Target, a bacterial MoaD family protein: MSIKVRIPHTLRRLTGEQEVIELNAATVADAVDAMHARYNGIRERIMDKTGHIRGSVLVFVNEEDIRFLQNESTPLKDGDEISIVPAYAGG

Starting nanobody: EVQLVESGGGLVQAGGSLRLSCAASGSISSLNIMGWYRQAPGKQRVVVASISSSGKIAYSNSVKGRFTISRDNAKNTVYLQMNSLKPEDTAVYYCWLAQIDLGAYWGQGTQVTVSS

The two are predicted to dock like this:
């Protein structure tokens, strides 16, 4: 599945300042693994050691929080967009 | 920075209705998602409903058919109409706004108590 991942400002140093990256992945968890293989350290910013999305992070697929879907196991389709969003912005 | 102002919580008998509102102000990106989640005593926060600036809506299974989320994009205000309330709906309801690329903001929460 060819998908896009939108990277928040706080993680862009890890992706060479790319705002959107393209990956092949079948699930949200697979997308995180693919990101980590490409960008050292990025998995630890998104997931905890047990393989769950960290409480400090929200993950959306096509503007829908994966908690409404199947969480890390949420299936992806060609053209889907994942957004990684820090759970606490400033202010 | 964003500020969220919640209103509409309270005490209601089972079968009743409440309407929650949350107004967002400040520097709000055009691509955002607003919504609600709730935390019942002794439980983790769970999602309730969300609506994106493009109009995409999601509901948790526990509230489908009873709750309706809507928004006024011009006012950056989200509403949650809660009908057919059950004691299981008792929780603190938190408004949230997620700005894609930037981050999420949370309200202080409003108590909803449904008595049997």
């Amino acid at each position: 599945m060819s998908i896009k991942v939108r990277i928040p400002h706080t993680l862009r140093r890890l992706t060479g300042e790319q705002e959107v990256i393209e990956l092949n992945a079948a699930t949200v968890a697979d997308a995180v693994d693919a990101m980590h293989a490409r960008y050292n350290g990025i998995r630890e910013r998104i997931m905890d050691k047990t393989g769950h999305i960290r409480g400090s992070v929200l993950v959306f697929v096509n503007e829908e929080d994966i908690r409404f879907l199947q969480n890390e196991s949420t299936p992806l389709k060609d053209g889907d967009e994942i957004s990684i969003v820090p759970a606490y912005a400033g202010g | 920075e964003v500020q969220l102002v919640e209103s509409g919580g309270g005490l209601v008998q089972a079968g009743g209705s409440l309407r929650l509102s949350c107004a967002a102000s400040g520097s709000i990106s055009s691509l955002n998602i607003m919504g609600w989640y709730r935390q019942a005593p002794g439980k983790q926060r769970v999602v309730v409903a969300s609506i994106s600036s493009s109009g995409k809506i999601a509901y948790s299974n526990s509230v489908k058919g009873r709750f309706t989320i809507s928004r006024d994009n011009a006012k950056n205000t989200v509403y949650l109409q809660m009908n057919s309330l059950k004691p299981e709906d008792t929780a603190v309801y938190y408004c949230w706004l997620a700005q894609i690329d930037l981050g999420a903001y949370w309200g202080q929460g409003t108590q909803v108590t449904v008595s049997s």

The site spanned the target's strand residues R6, L58, F60, S83, V85 and P86, its helical residues H9, T10, R12, R67 and F68, and nearby loops, notably N62 to D65 and A87 to Y88. The nanobody's CDR1 and CDR2 faced the region around F60, E63 and F68, while CDR3 reached across to R6, H9 and P86. Residues are numbered sequentially along each chain, with no antibody scheme. All structures and effects here were computed, and none was confirmed by experiment.

The first candidate made the changes S52Q and K56Y in CDR2 of the starting nanobody, the initial parent sequence. S52 had hydrogen-bonded to and rested against the target's E63, and K56 had hydrogen-bonded to the backbone of the target's N62. The pair was predicted to diminish binding sharply. No reliable bound structure emerged, so there were no new contacts to inspect, and the loss could not be assigned to either change.

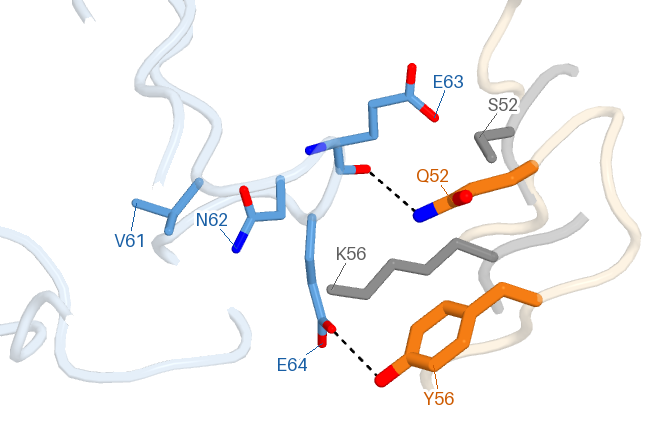
S52Q and K56Y near the target's V61 to E64, with old side chains in gray, new ones in orange and target residues in blue. In every panel, a dashed line is a polar contact in that particular model; the text follows the consensus of the predictions, so the two can differ.

G103A added a methyl group in CDR3, where the glycine had only grazed the target's V85 and P86. Predicted binding was essentially unchanged, and the parent sequence stood. The alanine met the target's Y88, the binder's W96 reached L58, and its W106 formed backbone hydrogen bonds with Y88 and G90. The binder's D101 lost its salt bridge to R12, however, which may have offset those additions.

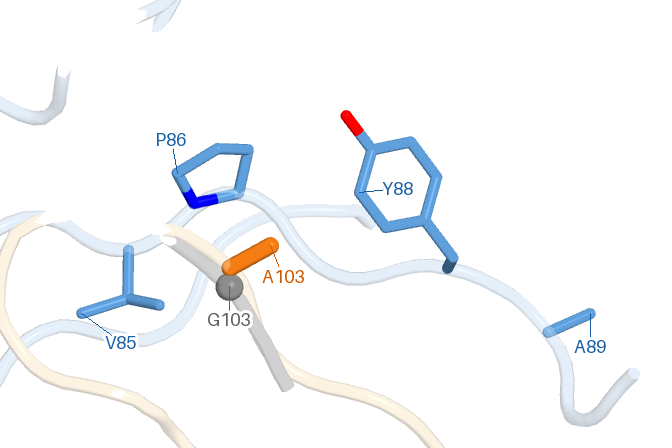
G103A with the target's V85, P86, Y88 and A89.

L102F replaced the CDR3 leucine that lay against the target's H9. The result was a predicted gain, and this candidate became the parent sequence. Phenylalanine kept the same partner, so the advantage probably came from a closer fit, a flat aromatic ring being well suited to lie against a histidine.

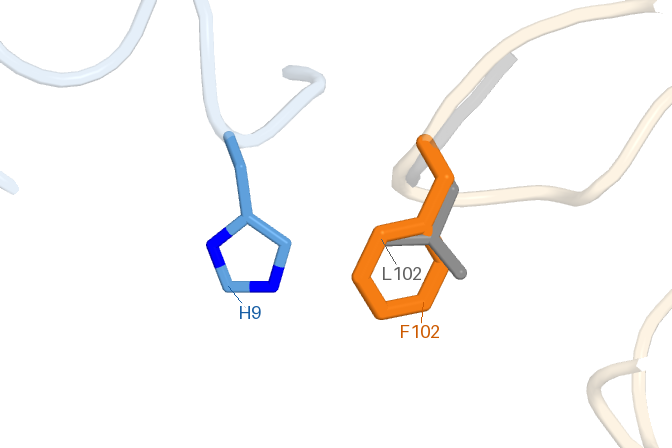
L102F beside the target's H9.

F102Y put a hydroxyl on the ring that now touched the target's H9. It made no appreciable difference to predicted binding, and F102 was retained. Tyrosine also lay against H9, suggesting that the ring did the work and the hydroxyl added little.

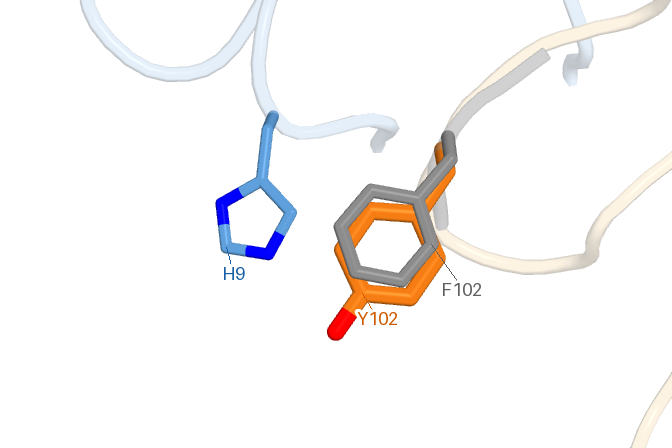
F102Y beside the target's H9.

In the next candidate, S52W exchanged the small CDR2 serine bonded to the target's E63 for the largest side chain. A large predicted loss followed, and the complex could not be modelled with confidence. Together with the earlier candidate carrying glutamine here, this suggested that the position had room only for a small hydrogen-bond donor.

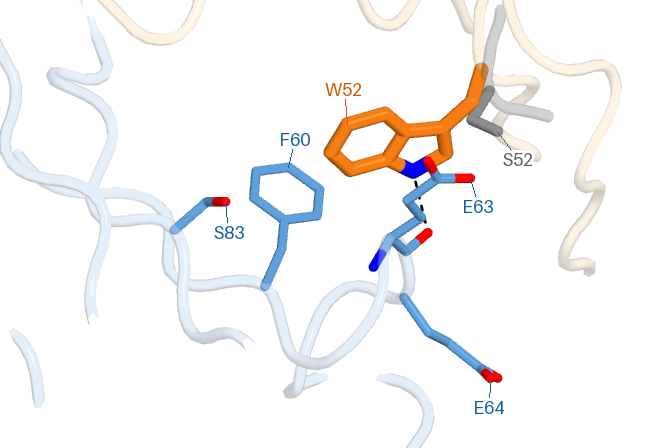
S52W with the target's F60, E63, E64 and S83.

S54D and G103S were tried together. S54 in CDR2 had hydrogen-bonded to the target's E63, while G103 had made only marginal contact with V85 and P86. This combination was predicted to diminish binding severely, leaving no dependable pose. Aspartate would replace a donor with a negative charge beside a glutamate, a plausible source of repulsion, but neither change was tested alone.

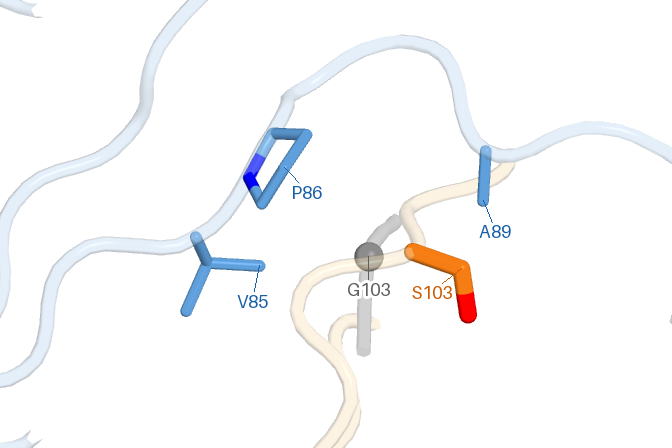
G103S, laid onto the parent's pose, with the target's V85, P86 and A89.

D101Q removed a negative charge from CDR3. In the current parent sequence, D101 formed salt bridges with the target's R6 and R12 and a backbone hydrogen bond with H9. The change brought a predicted loss. Glutamine preserved the backbone bond, touched R6 and hydrogen-bonded to R12, but a neutral amide cannot form salt bridges. The arginines therefore appeared to prefer a charged partner.

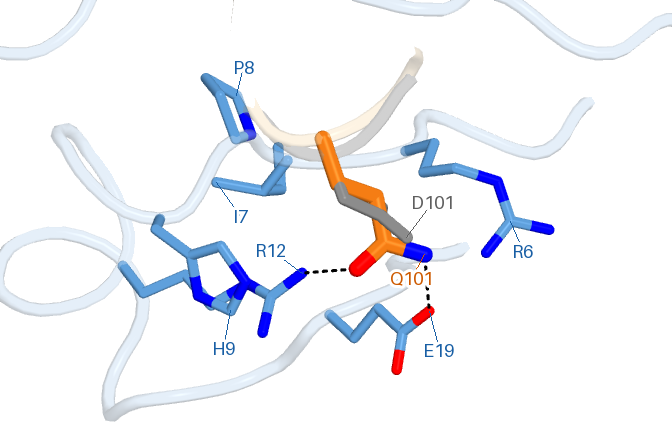
D101Q with the target's R6, H9, R12 and E19.

Another CDR3 candidate combined D101E with Y105K, altering the aspartate that bridged the target's R6 and R12 and a tyrosine that just brushed A89. Predicted binding held level, and neither change was kept. Glutamate maintained the salt bridges and the backbone bond to H9, though it came near the like charge of the target's E19. K105 lay against Y88, to which the binder's Q99 also gained a hydrogen bond. Either acid seemed workable at 101, although opposing effects of the two changes could not be excluded.

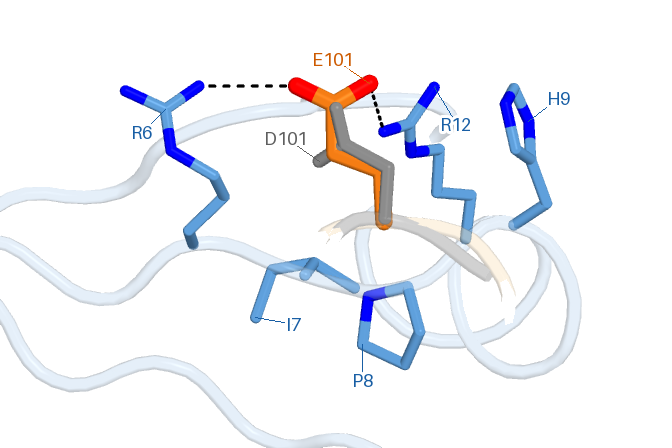
D101E with the target's R6 to H9 and R12.

A98K placed a long, charged side chain where a CDR3 alanine had sat against the target's F60. It was predicted to diminish binding greatly, and no trustworthy arrangement of the complex was found. Lysine was probably too large for this spot, and its charge would be costly to bury against a hydrophobic strand surface.

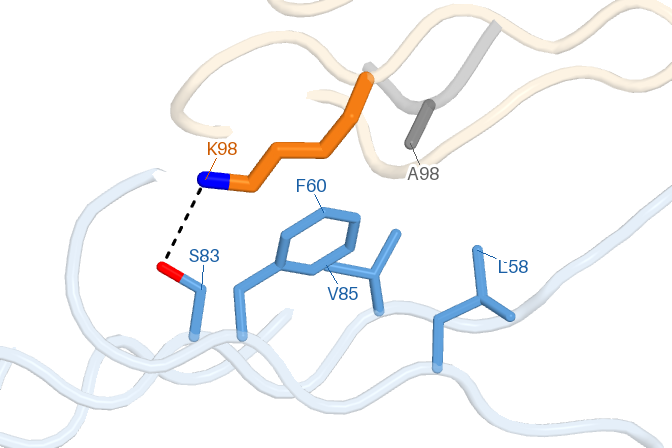
A98K with the target's L58, F60, S83 and V85.

F102S swapped the ring resting on the target's H9 for a small polar group. This registered as a predicted loss. Serine no longer reached H9 and only skimmed P86, while the neighbouring D101 lost its salt bridge to R6 and its backbone bond to H9. A new hydrogen bond from the binder's Y37 to the target's D65 did not compensate. A bulky residue at 102 probably both covered H9 and helped hold this part of CDR3 in place.

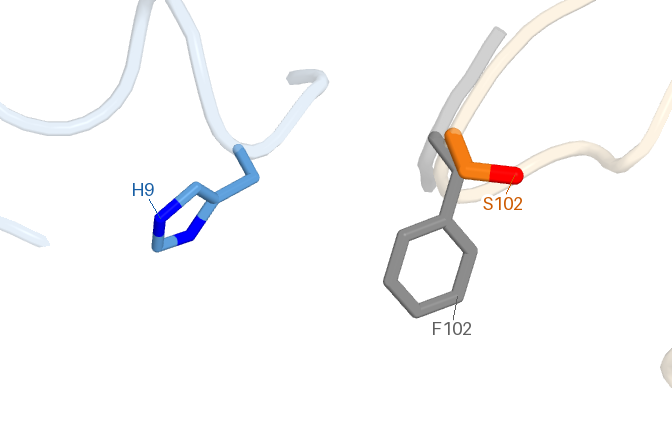
F102S beside the target's H9.

I33D introduced an acid in CDR1, where isoleucine had nestled against the target's F60 and E63. The predicted loss was large, and the binder's placement became uncertain. Aspartate would offer F60 little nonpolar surface and would bring a like charge close to E63, either of which could explain the result.

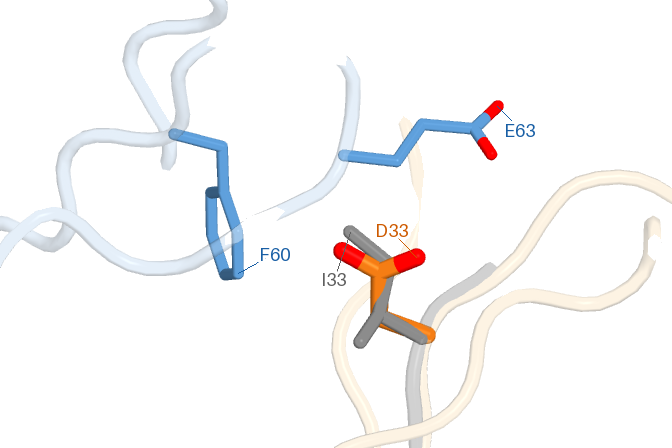
I33D, laid onto the parent's pose, with the target's F60 and E63.

I33Y tried an aromatic ring in place of the same isoleucine against the target's F60 and E63. Binding was predicted to diminish steeply. Tyrosine still touched both residues, but over in CDR3, D101 lost its salt bridge to R6 and its backbone bond to H9. The larger side chain may have shifted the way the nanobody sat. With the aspartate result, this pointed to a need for a nonpolar residue of moderate size.

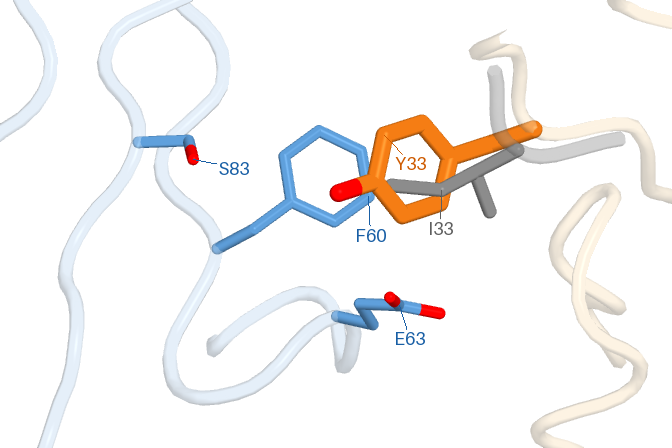
I33Y with the target's F60, E63 and S83.

I33Y was then paired with G103A, replacing the isoleucine on the target's F60 and E63 and the glycine at the edge of V85 and P86. This candidate also showed a large predicted loss. Y33 retained those partners, A103 met Y88, and the binder's W106 gained a backbone hydrogen bond to G91. These contacts did not explain the drop, but the single changes implicated I33Y, which had produced a comparable loss alone.

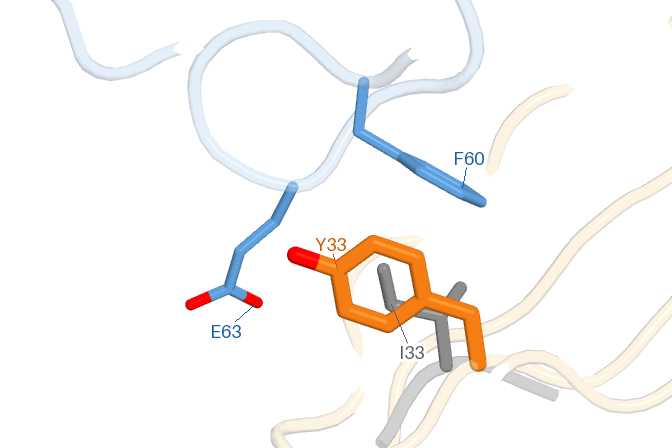
I33Y from the paired candidate, with the target's F60 and E63.

I100K and D101S changed adjacent CDR3 residues. I100 had lain against the target's R6 and S83, and D101 had paired with R6 and R12. Together they were predicted to diminish binding. K100 stayed against R6 and formed salt bridges with E63 and E81, while S101 kept the backbone bond to H9 and hydrogen-bonded to E19. Losing the charge pairing with the arginines was a likely contributor, as with D101Q, but the lysine's own effect remained unresolved.

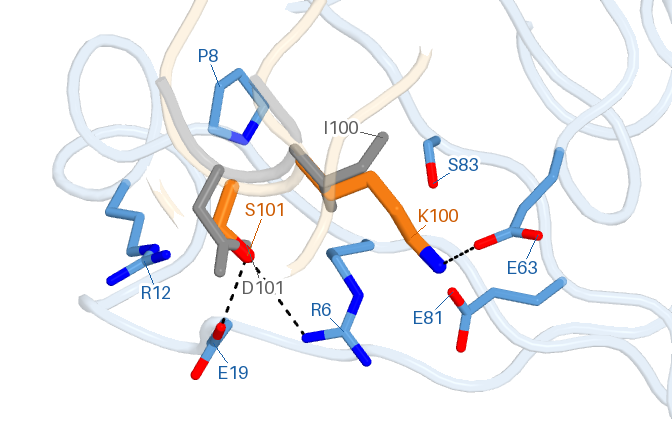
I100K and D101S with the target's R6, R12, E19, E63, E81 and S83.

A58R lengthened a CDR2 residue that touched the target's E64 and F68. There was neither a predicted gain nor a loss to speak of, so the alanine stayed. Arginine kept these contacts and added a salt bridge to E64. The new pairing may have only repaid the cost of stripping water from the charges and restraining a flexible side chain.

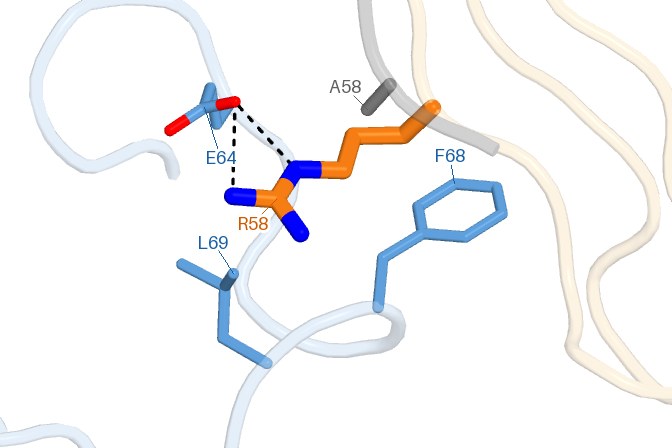
A58R with the target's E64, F68 and L69.

K56L in CDR2 was combined with G103E in CDR3. In the parent sequence, K56 hydrogen-bonded to the backbone of the target's N62 and formed a salt bridge with E64, while G103 scarcely reached V85 and P86. The pair was predicted to boost binding and became the new parent sequence. L56 settled against E63 and E64, and E103 against A87 and Y88. Broader side-chain packing may have outweighed the lost polar bonds, but the credit could not be divided between the changes. Alanine at 103 had also reached Y88 without benefit, so that contact alone was an incomplete explanation.

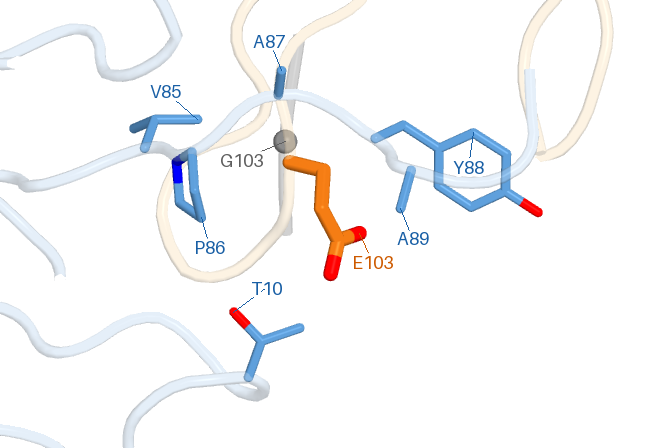
G103E with the target's T10 and V85 to A89.

The best design overall carried K56L, L102F and G103E. It had a confidently modelled interface and a predicted gain in binding over the starting nanobody.

Final sequence: EVQLVESGGGLVQAGGSLRLSCAASGSISSLNIMGWYRQAPGKQRVVVASISSSGLIAYSNSVKGRFTISRDNAKNTVYLQMNSLKPEDTAVYYCWLAQIDFEAYWGQGTQVTVSS

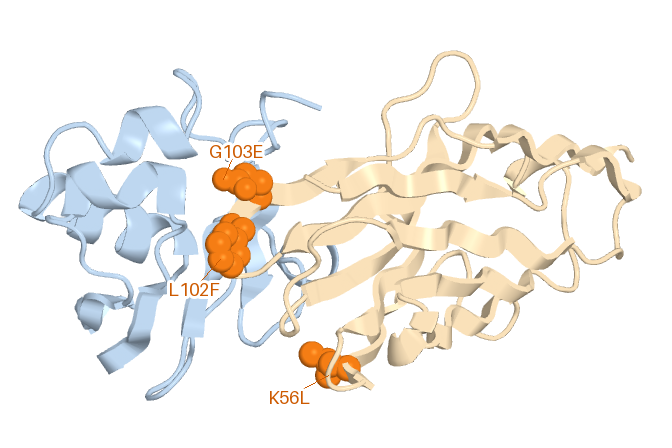
The final complex, with the target in pale blue, the binder in pale orange and side chains that differ from the start as orange spheres.

Against this target, the predictions favored a close nonpolar fit over F60, with isoleucine at binder position 33 and alanine at 98. They favored the small hydrogen-bond donors S52 and S54 at the target's E63, though only position 52 was probed alone. In CDR3, they favored an acid at 101 for the target's R6 and R12, and phenylalanine or tyrosine at 102 for H9. L56 and E103 were supported as a pair. The binder's Y37, V47, S50, W96, A104 and W106 completed the modelled interface around the target's L58, R67, F68 and P86 to Y88, but were never varied.

The predictions argued against an acid or a bulky ring at 33, a large side chain at 52, lysine at 98, a neutral residue at 101 and a small polar one at 102. An acid at 54 was also suspect. Extra salt bridges to the target's glutamates, from position 58 or 100, came with no predicted gain in the candidates that made them.